A phenylalanine lies exposed on a beta strand of a bacterial lipid/polyisoprenoid-binding YceI-like domain-containing protein, amid serines, small nonpolar patches and scattered acidic residues. This surface is the target for a 71-residue minibinder that meets it with two helices. Nothing here is measured; all structures and outcomes are predictions.

Target sequence: MKKLFTLLMFVSLVSCNMNSNKTEDTNDATITAADATYNIKLDESSLVWSGREVSTSSHYGTINFTSGQFEIADGLISQGEFLVDMTSINVQDMTGGSKERLEGHLRSDDFFSVESFPTAHLYISSSEVISNGKWMVNGFLTIKDISHPVLFEMANTKDGWNANLVFDRSKYNVKFRSGTFFENLGDKLIYDDIELKINLKTS

Starting binder: QKKRERVLKRYRRALKQYKVFLKDYKEFMKEVKRSGGMNPRAKRQLKQYKKMFEFYKRVFKRLKEKLKELQ

Backbone model:
């Protein structure tokens, strides 16, 4: 009967090597996180955007979260939802009239049309473990009511959860000085890739 | 059995998400054709799509293996 050979060789593994993958608290960049629902602390979390013109100028600033939460189940980031207040776009590399003009363009129908689309949204759909405390996350980013898949790394550290996400604004119909929509922009072209640097404090 | 049901639910969700991803990829390839081919921006985007294809491949492999373990 086949059963008696089944017992065999479960070569156990104990190679315990899996146990040795557990790192010390101070293993630097990333740390594990328990299965739970994590709610972000709005006042302590940040979303920093940056964009670049062909003329080598960079612009950066912040946008505020309205809410955010994600769940870890069976060691995976399994769900998540983040809402962003697009009316809170805040330019930080300029002051005075220049700041006001750029913020005006970003809020206008040239860019994000925030009066019509005051909220952007990220769903987390699924993830896989890259290493201890670090996941590759798949989700869907919605801006101006247009949704596209995104893939980004998310890591837990002593300083909170970090993620860096790049999106192509032209896929979201954000046209101002975009080489995708206009020709002959020269030095006034603004690159379509927008970088988001995110730090989340959670409870 | 509750654990197996959770894994099945994740598998079905991953399939639905993969279909949405494929639709997005098809639109990207149509855009490449309209733009006259693979320019540097399209190459960067294609690299991201390749990462997403590999991601889904690994997700399906893992979920299938987990379902076998939970029989």
């Amino acid at each position: 009967m086949k059963k008696l050979f089944t017992l065999l060789m479960f070569v156990s593994l104990v190679s315990c090597n899996m146990n040795s993958n557990k790192t010390e608290d101070t293993n630097d960049a990333t740390i594990t996180a328990a299965d739970a629902t994590y709610n972000i602390k709005l006042d302590e979390s940040s979303l920093v955007w940056s964009g670049r013109e062909v003329s080598t100028s960079s612009h950066y600033g912040t946008i505020n979260f309205t809410s955010g939460q994600f769940e870890i189940a069976d060691g995976l980031i399994s769900q998540g939802e983040f809402l962003v207040d697009m009316t809170s776009i805040n330019v930080q590399d300029m002051t005075g009239g220049s700041k006001e003009r750029l913020e005006g363009h970003l809020r206008s129908d040239d860019f994000f049309s925030v009066e019509s689309f005051p909220t952007a949204h990220l769903y987390i759909s699924s993830s896989e473990v890259i290493s201890n405390g670090k996941w590759m996350v798949n989700g869907f980013l919605t801006i101006k009511d247009i949704s596209h898949p995104v893939l980004f790394e998310m890591a837990n550290t002593k300083d909170g959860w970090n993620a860096n996400l790049v999106f192509d604004r032209s896929k979201y119909n954000v046209k101002f000085r975009s080489g995708t929509f206009f020709e002959n922009l020269g030095d006034k072209l603004i690159y379509d890739d927008i970088e988001l640097k995110i730090n989340l404090k959670t409870s | 059995q509750k654990k197996r049901e959770r894994v099945l639910k994740r598998y079905r969700r991953a399939l639905k998400q993969y279909k949405v991803f494929l639709k997005d990829y098809k639109e990207f390839m149509k855009e490449v054709k309209r733009s006259g081919g693979m320019n540097p921006r399209a190459k960067r985007q294609l690299k991201q799509y390749k990462k997403m294809f590999e991601f889904y491949k690994r997700v399906f492999k893992r979920l299938k293996e987990k379902l076998k373990e939970l029989q």

Each candidate is compared with the baseline, the best design so far.

What does K47E/K51L do on the binder's second helix? The modelled interface holds level, and neither substitution is kept. Position 47 has no steady partner before or after, and leucine at 51 only grazes target L151, as lysine does. The binder shifts, gaining packing against target D192 and N138 but losing a hydrogen bond to D168.

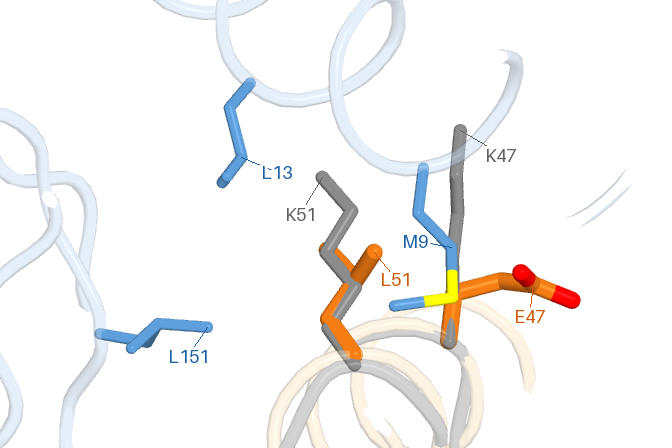
K47E/K51L near target M9, L13 and L151, with old side chains gray, new ones orange and target residues blue. The close-ups each come from a single predicted structure, whose polar contacts are dashed; the discussion ignores those that don't recur across predictions.

How does F55Y, on the same helix, fare? It underperforms in silico. The phenylalanine rests on target S126, S127, E128, M136, N138 and L151. Tyrosine keeps most of that packing and hydrogen-bonds to S126, but the pose moves and binder Q17 loses its bond to the target S125 backbone. Accommodating the hydroxyl may cost more than it returns here.

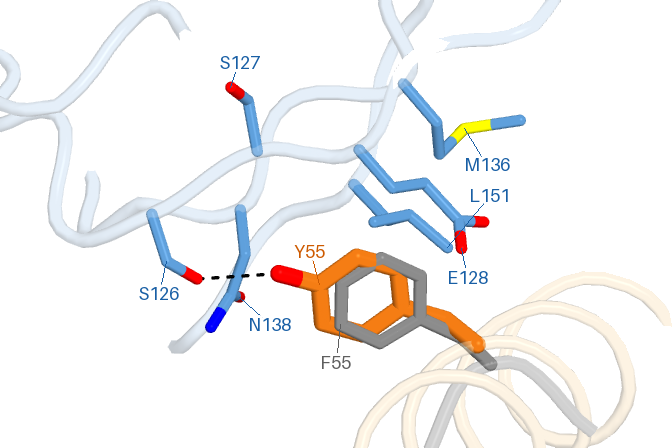
F55Y among target S126, S127, E128, M136, N138 and L151.

What about F21A, on the first helix? The modelled interface deteriorates sharply. Binder F21 leans on target P149, and with alanine there the binder can no longer be placed reliably. The ring may support the docking arrangement or the binder's own fold.

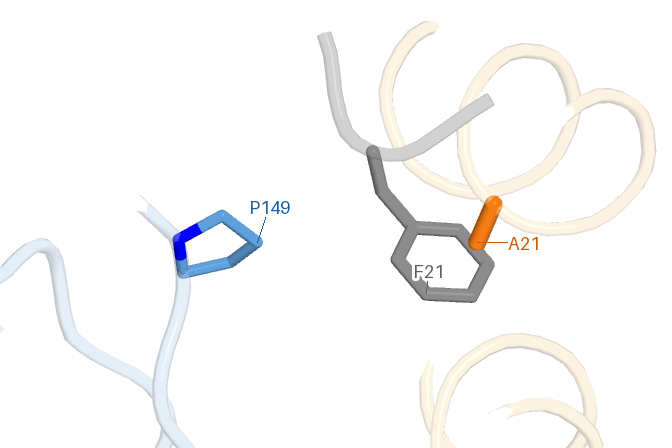
F21A beside target P149.

Does reversing a first-helix charge with E31K matter? Yes, this candidate underperforms in silico. Neither side chain steadily touches the target, yet the binder moves. Its R41 gains a salt bridge to target D193 and its Y18 meets target L4, while its Q17 loses the backbone bond. These contacts do not clearly explain the decline.

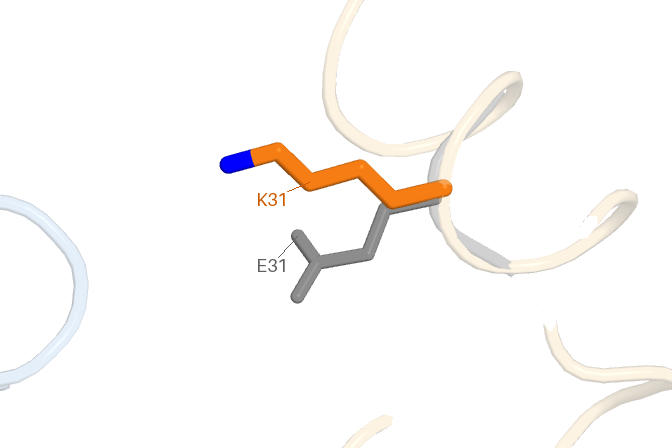
E31K, with no target residue close enough to draw.

And K51L by itself? The result is essentially unchanged, so lysine stays. Both residues merely brush target L151, which probably leaves leucine little surface to bury. Binder Q17 again loses its hydrogen bond, so that loss alone need not hurt.

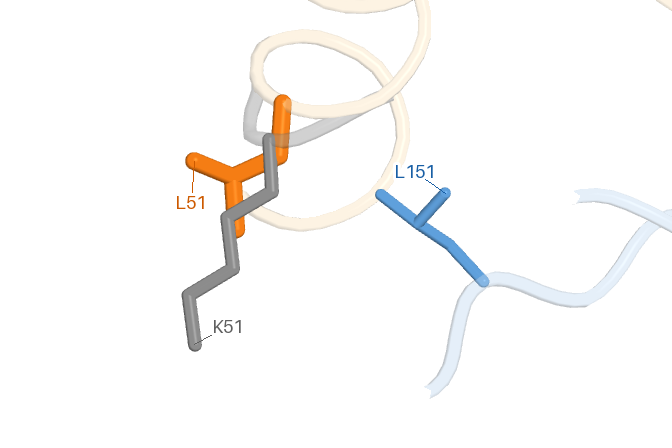
K51L next to target L151.

What happens with F21Y/Y56S, one substitution on each helix? The pair underperforms badly in silico. In the baseline, F21 covers target P149 and Y56 hydrogen-bonds to target N138; afterward, no trustworthy pose emerges. The added hydroxyl, the removed ring or both could be responsible.

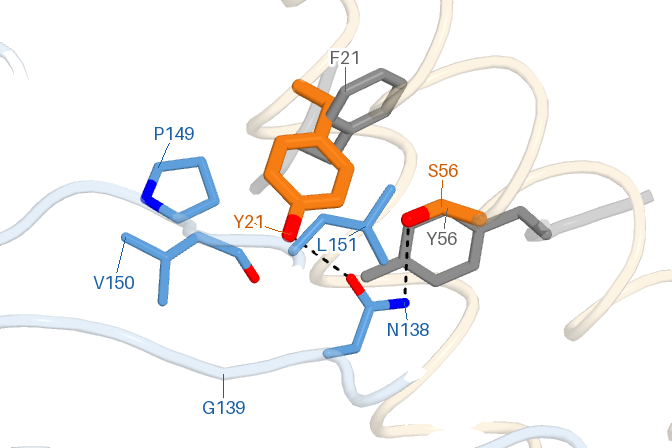
F21Y/Y56S around target N138, P149, V150 and L151.

Where does Y49F/K51E take the second helix? The modelled interface deteriorates. Without its hydroxyl, binder position 49 loses a hydrogen bond to target K171, while glutamate at 51 stays at the fringe of target L151. The pose shifts and binder Q17 loses its bond too. The missing hydroxyl is a plausible cause, though the two substitutions cannot be separated.

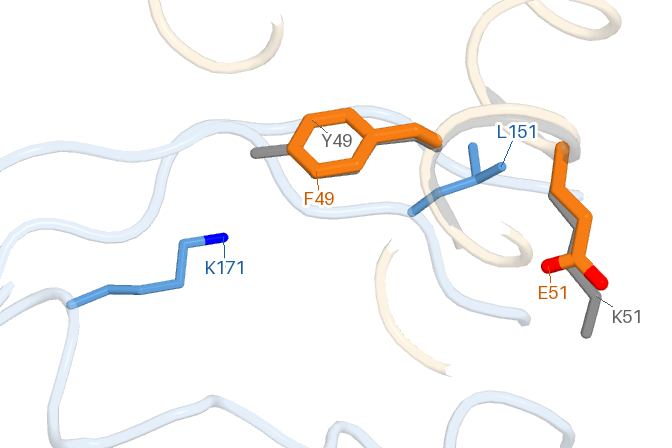
Y49F/K51E with target L151 and K171.

What comes of shortening a first-helix side chain with Q17N? It outperforms the starting design in silico and becomes the baseline. Glutamine touches target S125 and bonds to its backbone. Asparagine gives up that bond but nestles against both S125 and the exposed phenylalanine, target F140. One less methylene may let the helix settle more snugly, and in the shifted pose binder Y18 also reaches target L4.

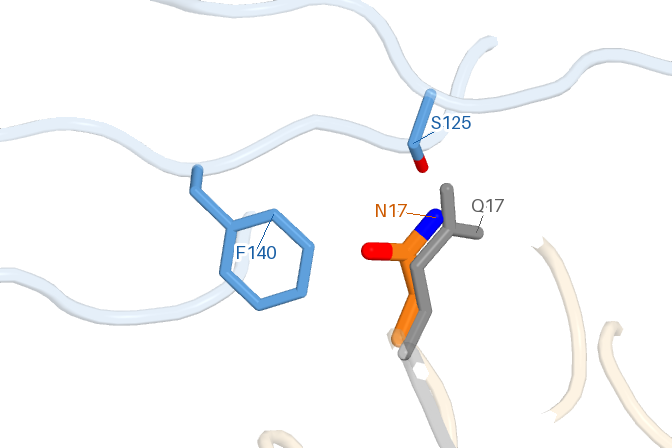
Q17N beside target S125 and F140.

Suppose that amide becomes an acid, with N17D? The modelled interface improves, and aspartate is carried forward. Similar in size, it stays against target F140 and now hydrogen-bonds to S125, suggesting that a short, strong acceptor suits this spot. Binder R44 also gains a salt bridge to target D193. Meanwhile, binder M52 leaves target V150 and binder F21 leaves target P149, so that ring contact appears dispensable here.

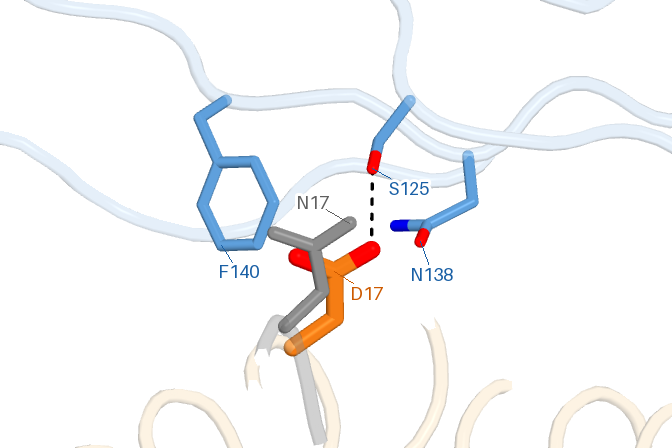
N17D with target S125, N138 and F140.

How does the first helix take R10F? It performs about the same, and arginine remains. The arginine forms a salt bridge with target D74, whereas phenylalanine lies against target A73 and S78. Binder D17 gains contacts with target Y123, but two salt bridges elsewhere disappear. Gains and losses seem to cancel.

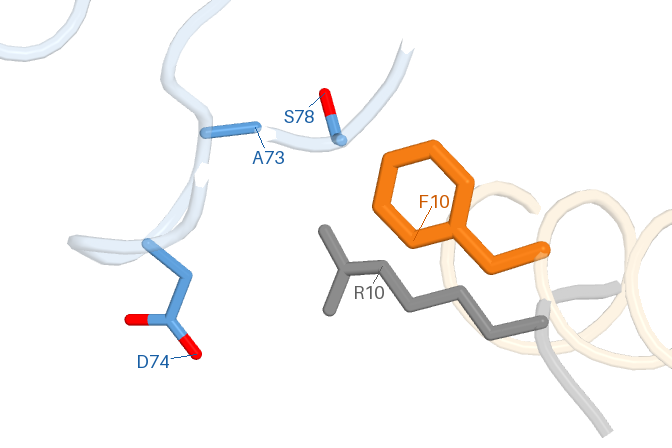
R10F near target A73, D74 and S78.

Back on the second helix, what does K51V bring? It underperforms the baseline in silico. Valine makes real contact with target L151, which lysine only skims, but the binder repositions. Its R6, R13 and D24 lose polar links to target D74, S78 and K171, respectively. A local hydrophobic gain apparently comes at the expense of the wider fit.

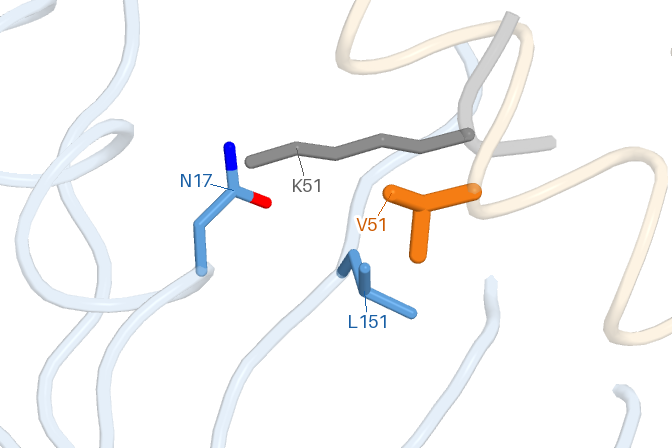
K51V with target N17 and L151.

What is the effect of R41L, early in the second helix? The modelled interface deteriorates. In this baseline the arginine forms a salt bridge with target D192, which leucine hardly reaches. A shorter, uncharged side chain is probably a poor match for this acidic corner.

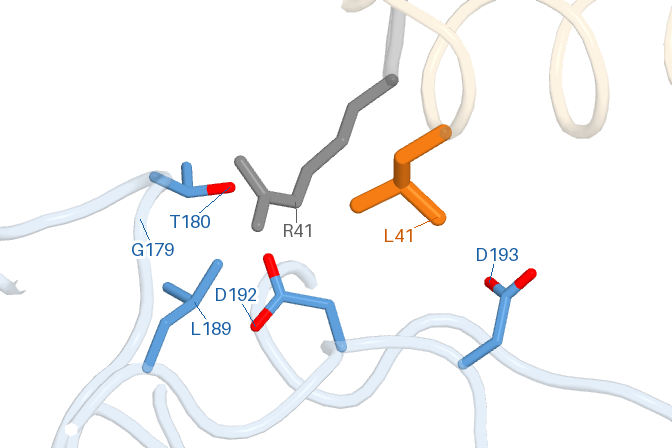
R41L near target T180, L189, D192 and D193.

And M52R, in the middle of that helix? This candidate underperforms in silico. Methionine sits on target P149 and L151; arginine keeps both and adds packing and a backbone hydrogen bond at V150. Other contacts appear too, although binder R58 loses its salt bridge to target E128. The cost of laying a charge on a nonpolar patch may outweigh the additions.

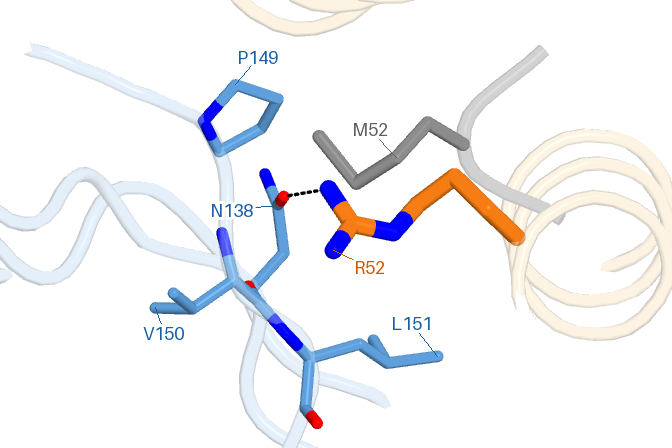
M52R over target N138, P149, V150 and L151.

What does the second-helix pair Q48R/F55Y deliver? The modelled interface improves, and both substitutions join the baseline. Glutamine at 48 has no steady partner, but arginine forms a salt bridge with target D193. Tyrosine retains most of the phenylalanine's packing and hydrogen-bonds to target S126 and the S127 backbone, while binder D17 gains a bond to target N138. Since F55Y alone underperforms earlier, it is tempting to credit Q48R. That comparison uses a different baseline, however, so the gain belongs to the pair.

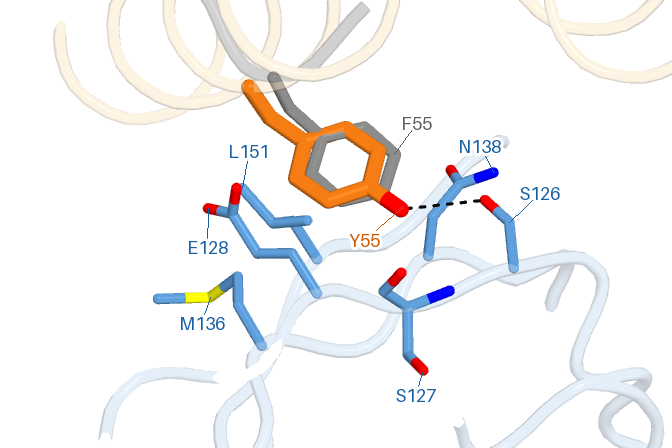
F55Y amid target S126, S127, E128, M136, N138 and L151.

Does L46Y, on the same helix, change anything? The outcome is much the same, and leucine stays. Neither residue makes lasting contact with the target. Binder R41 loses its links to target D168 and S170, with no evident penalty.

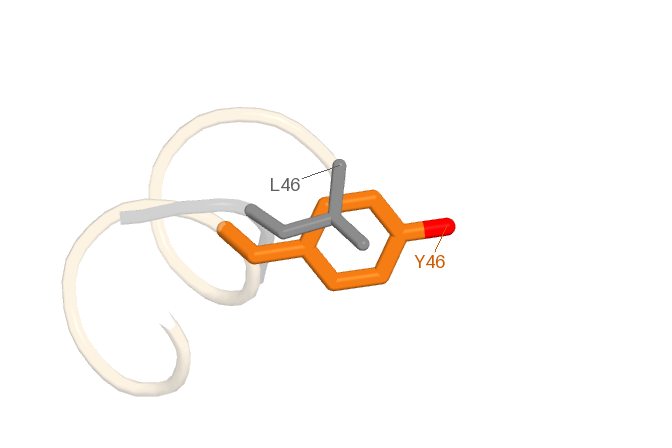
L46Y, with no target residue near enough to show.

The best design therefore carries Q17D/Q48R/F55Y. It far outperforms the starting binder in silico, and its interface is predicted with confidence.

Final binder: QKKRERVLKRYRRALKDYKVFLKDYKEFMKEVKRSGGMNPRAKRQLKRYKKMFEYYKRVFKRLKEKLKELQ

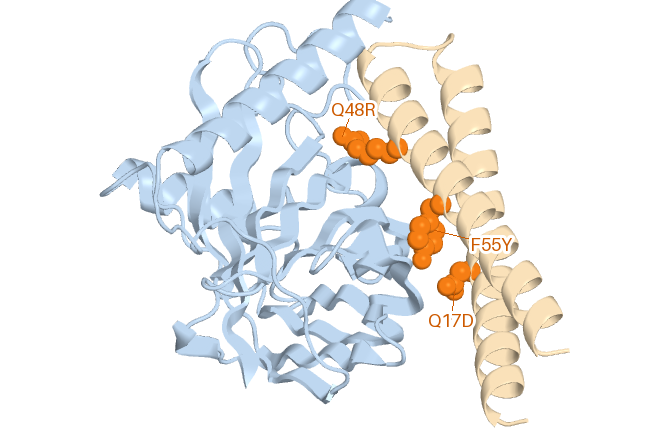
The final complex, with the target pale blue, the binder pale orange and the side chains that differ from the start as orange spheres.

For this target, the predictions favor a packed center bordered by hydrogen bonds and salt bridges. On the binder's first helix, position 17 does best with a short acceptor, aspartate, which bonds to target S125 and N138 while joining binder V20 against target F140. Binder D24 engages target H148 and K171. On the second helix, the models favor an uncharged methionine at 52 over target P149 through L151, and an aromatic ring at 55, with tyrosine succeeding alongside R48. Binder Y49 and Y56 supply hydrogen bonds to target K171 and N138.

Around that center, binder arginines meet the target's acids: R6 and R10 at D74, R41 at D168 or D192, R44 and R48 at D193, and R58 and R62 at E128. Of these, position 10 also tolerates phenylalanine. The predictions argue against trimming binder F21 to alanine, replacing R41 with leucine, putting arginine at 52, or using F21Y/Y56S or Y49F/K51E. The substitutions tried at peripheral binder positions 31, 46, 47 and 51 bring no predicted benefit, and some unsettle contacts far from the changed residue.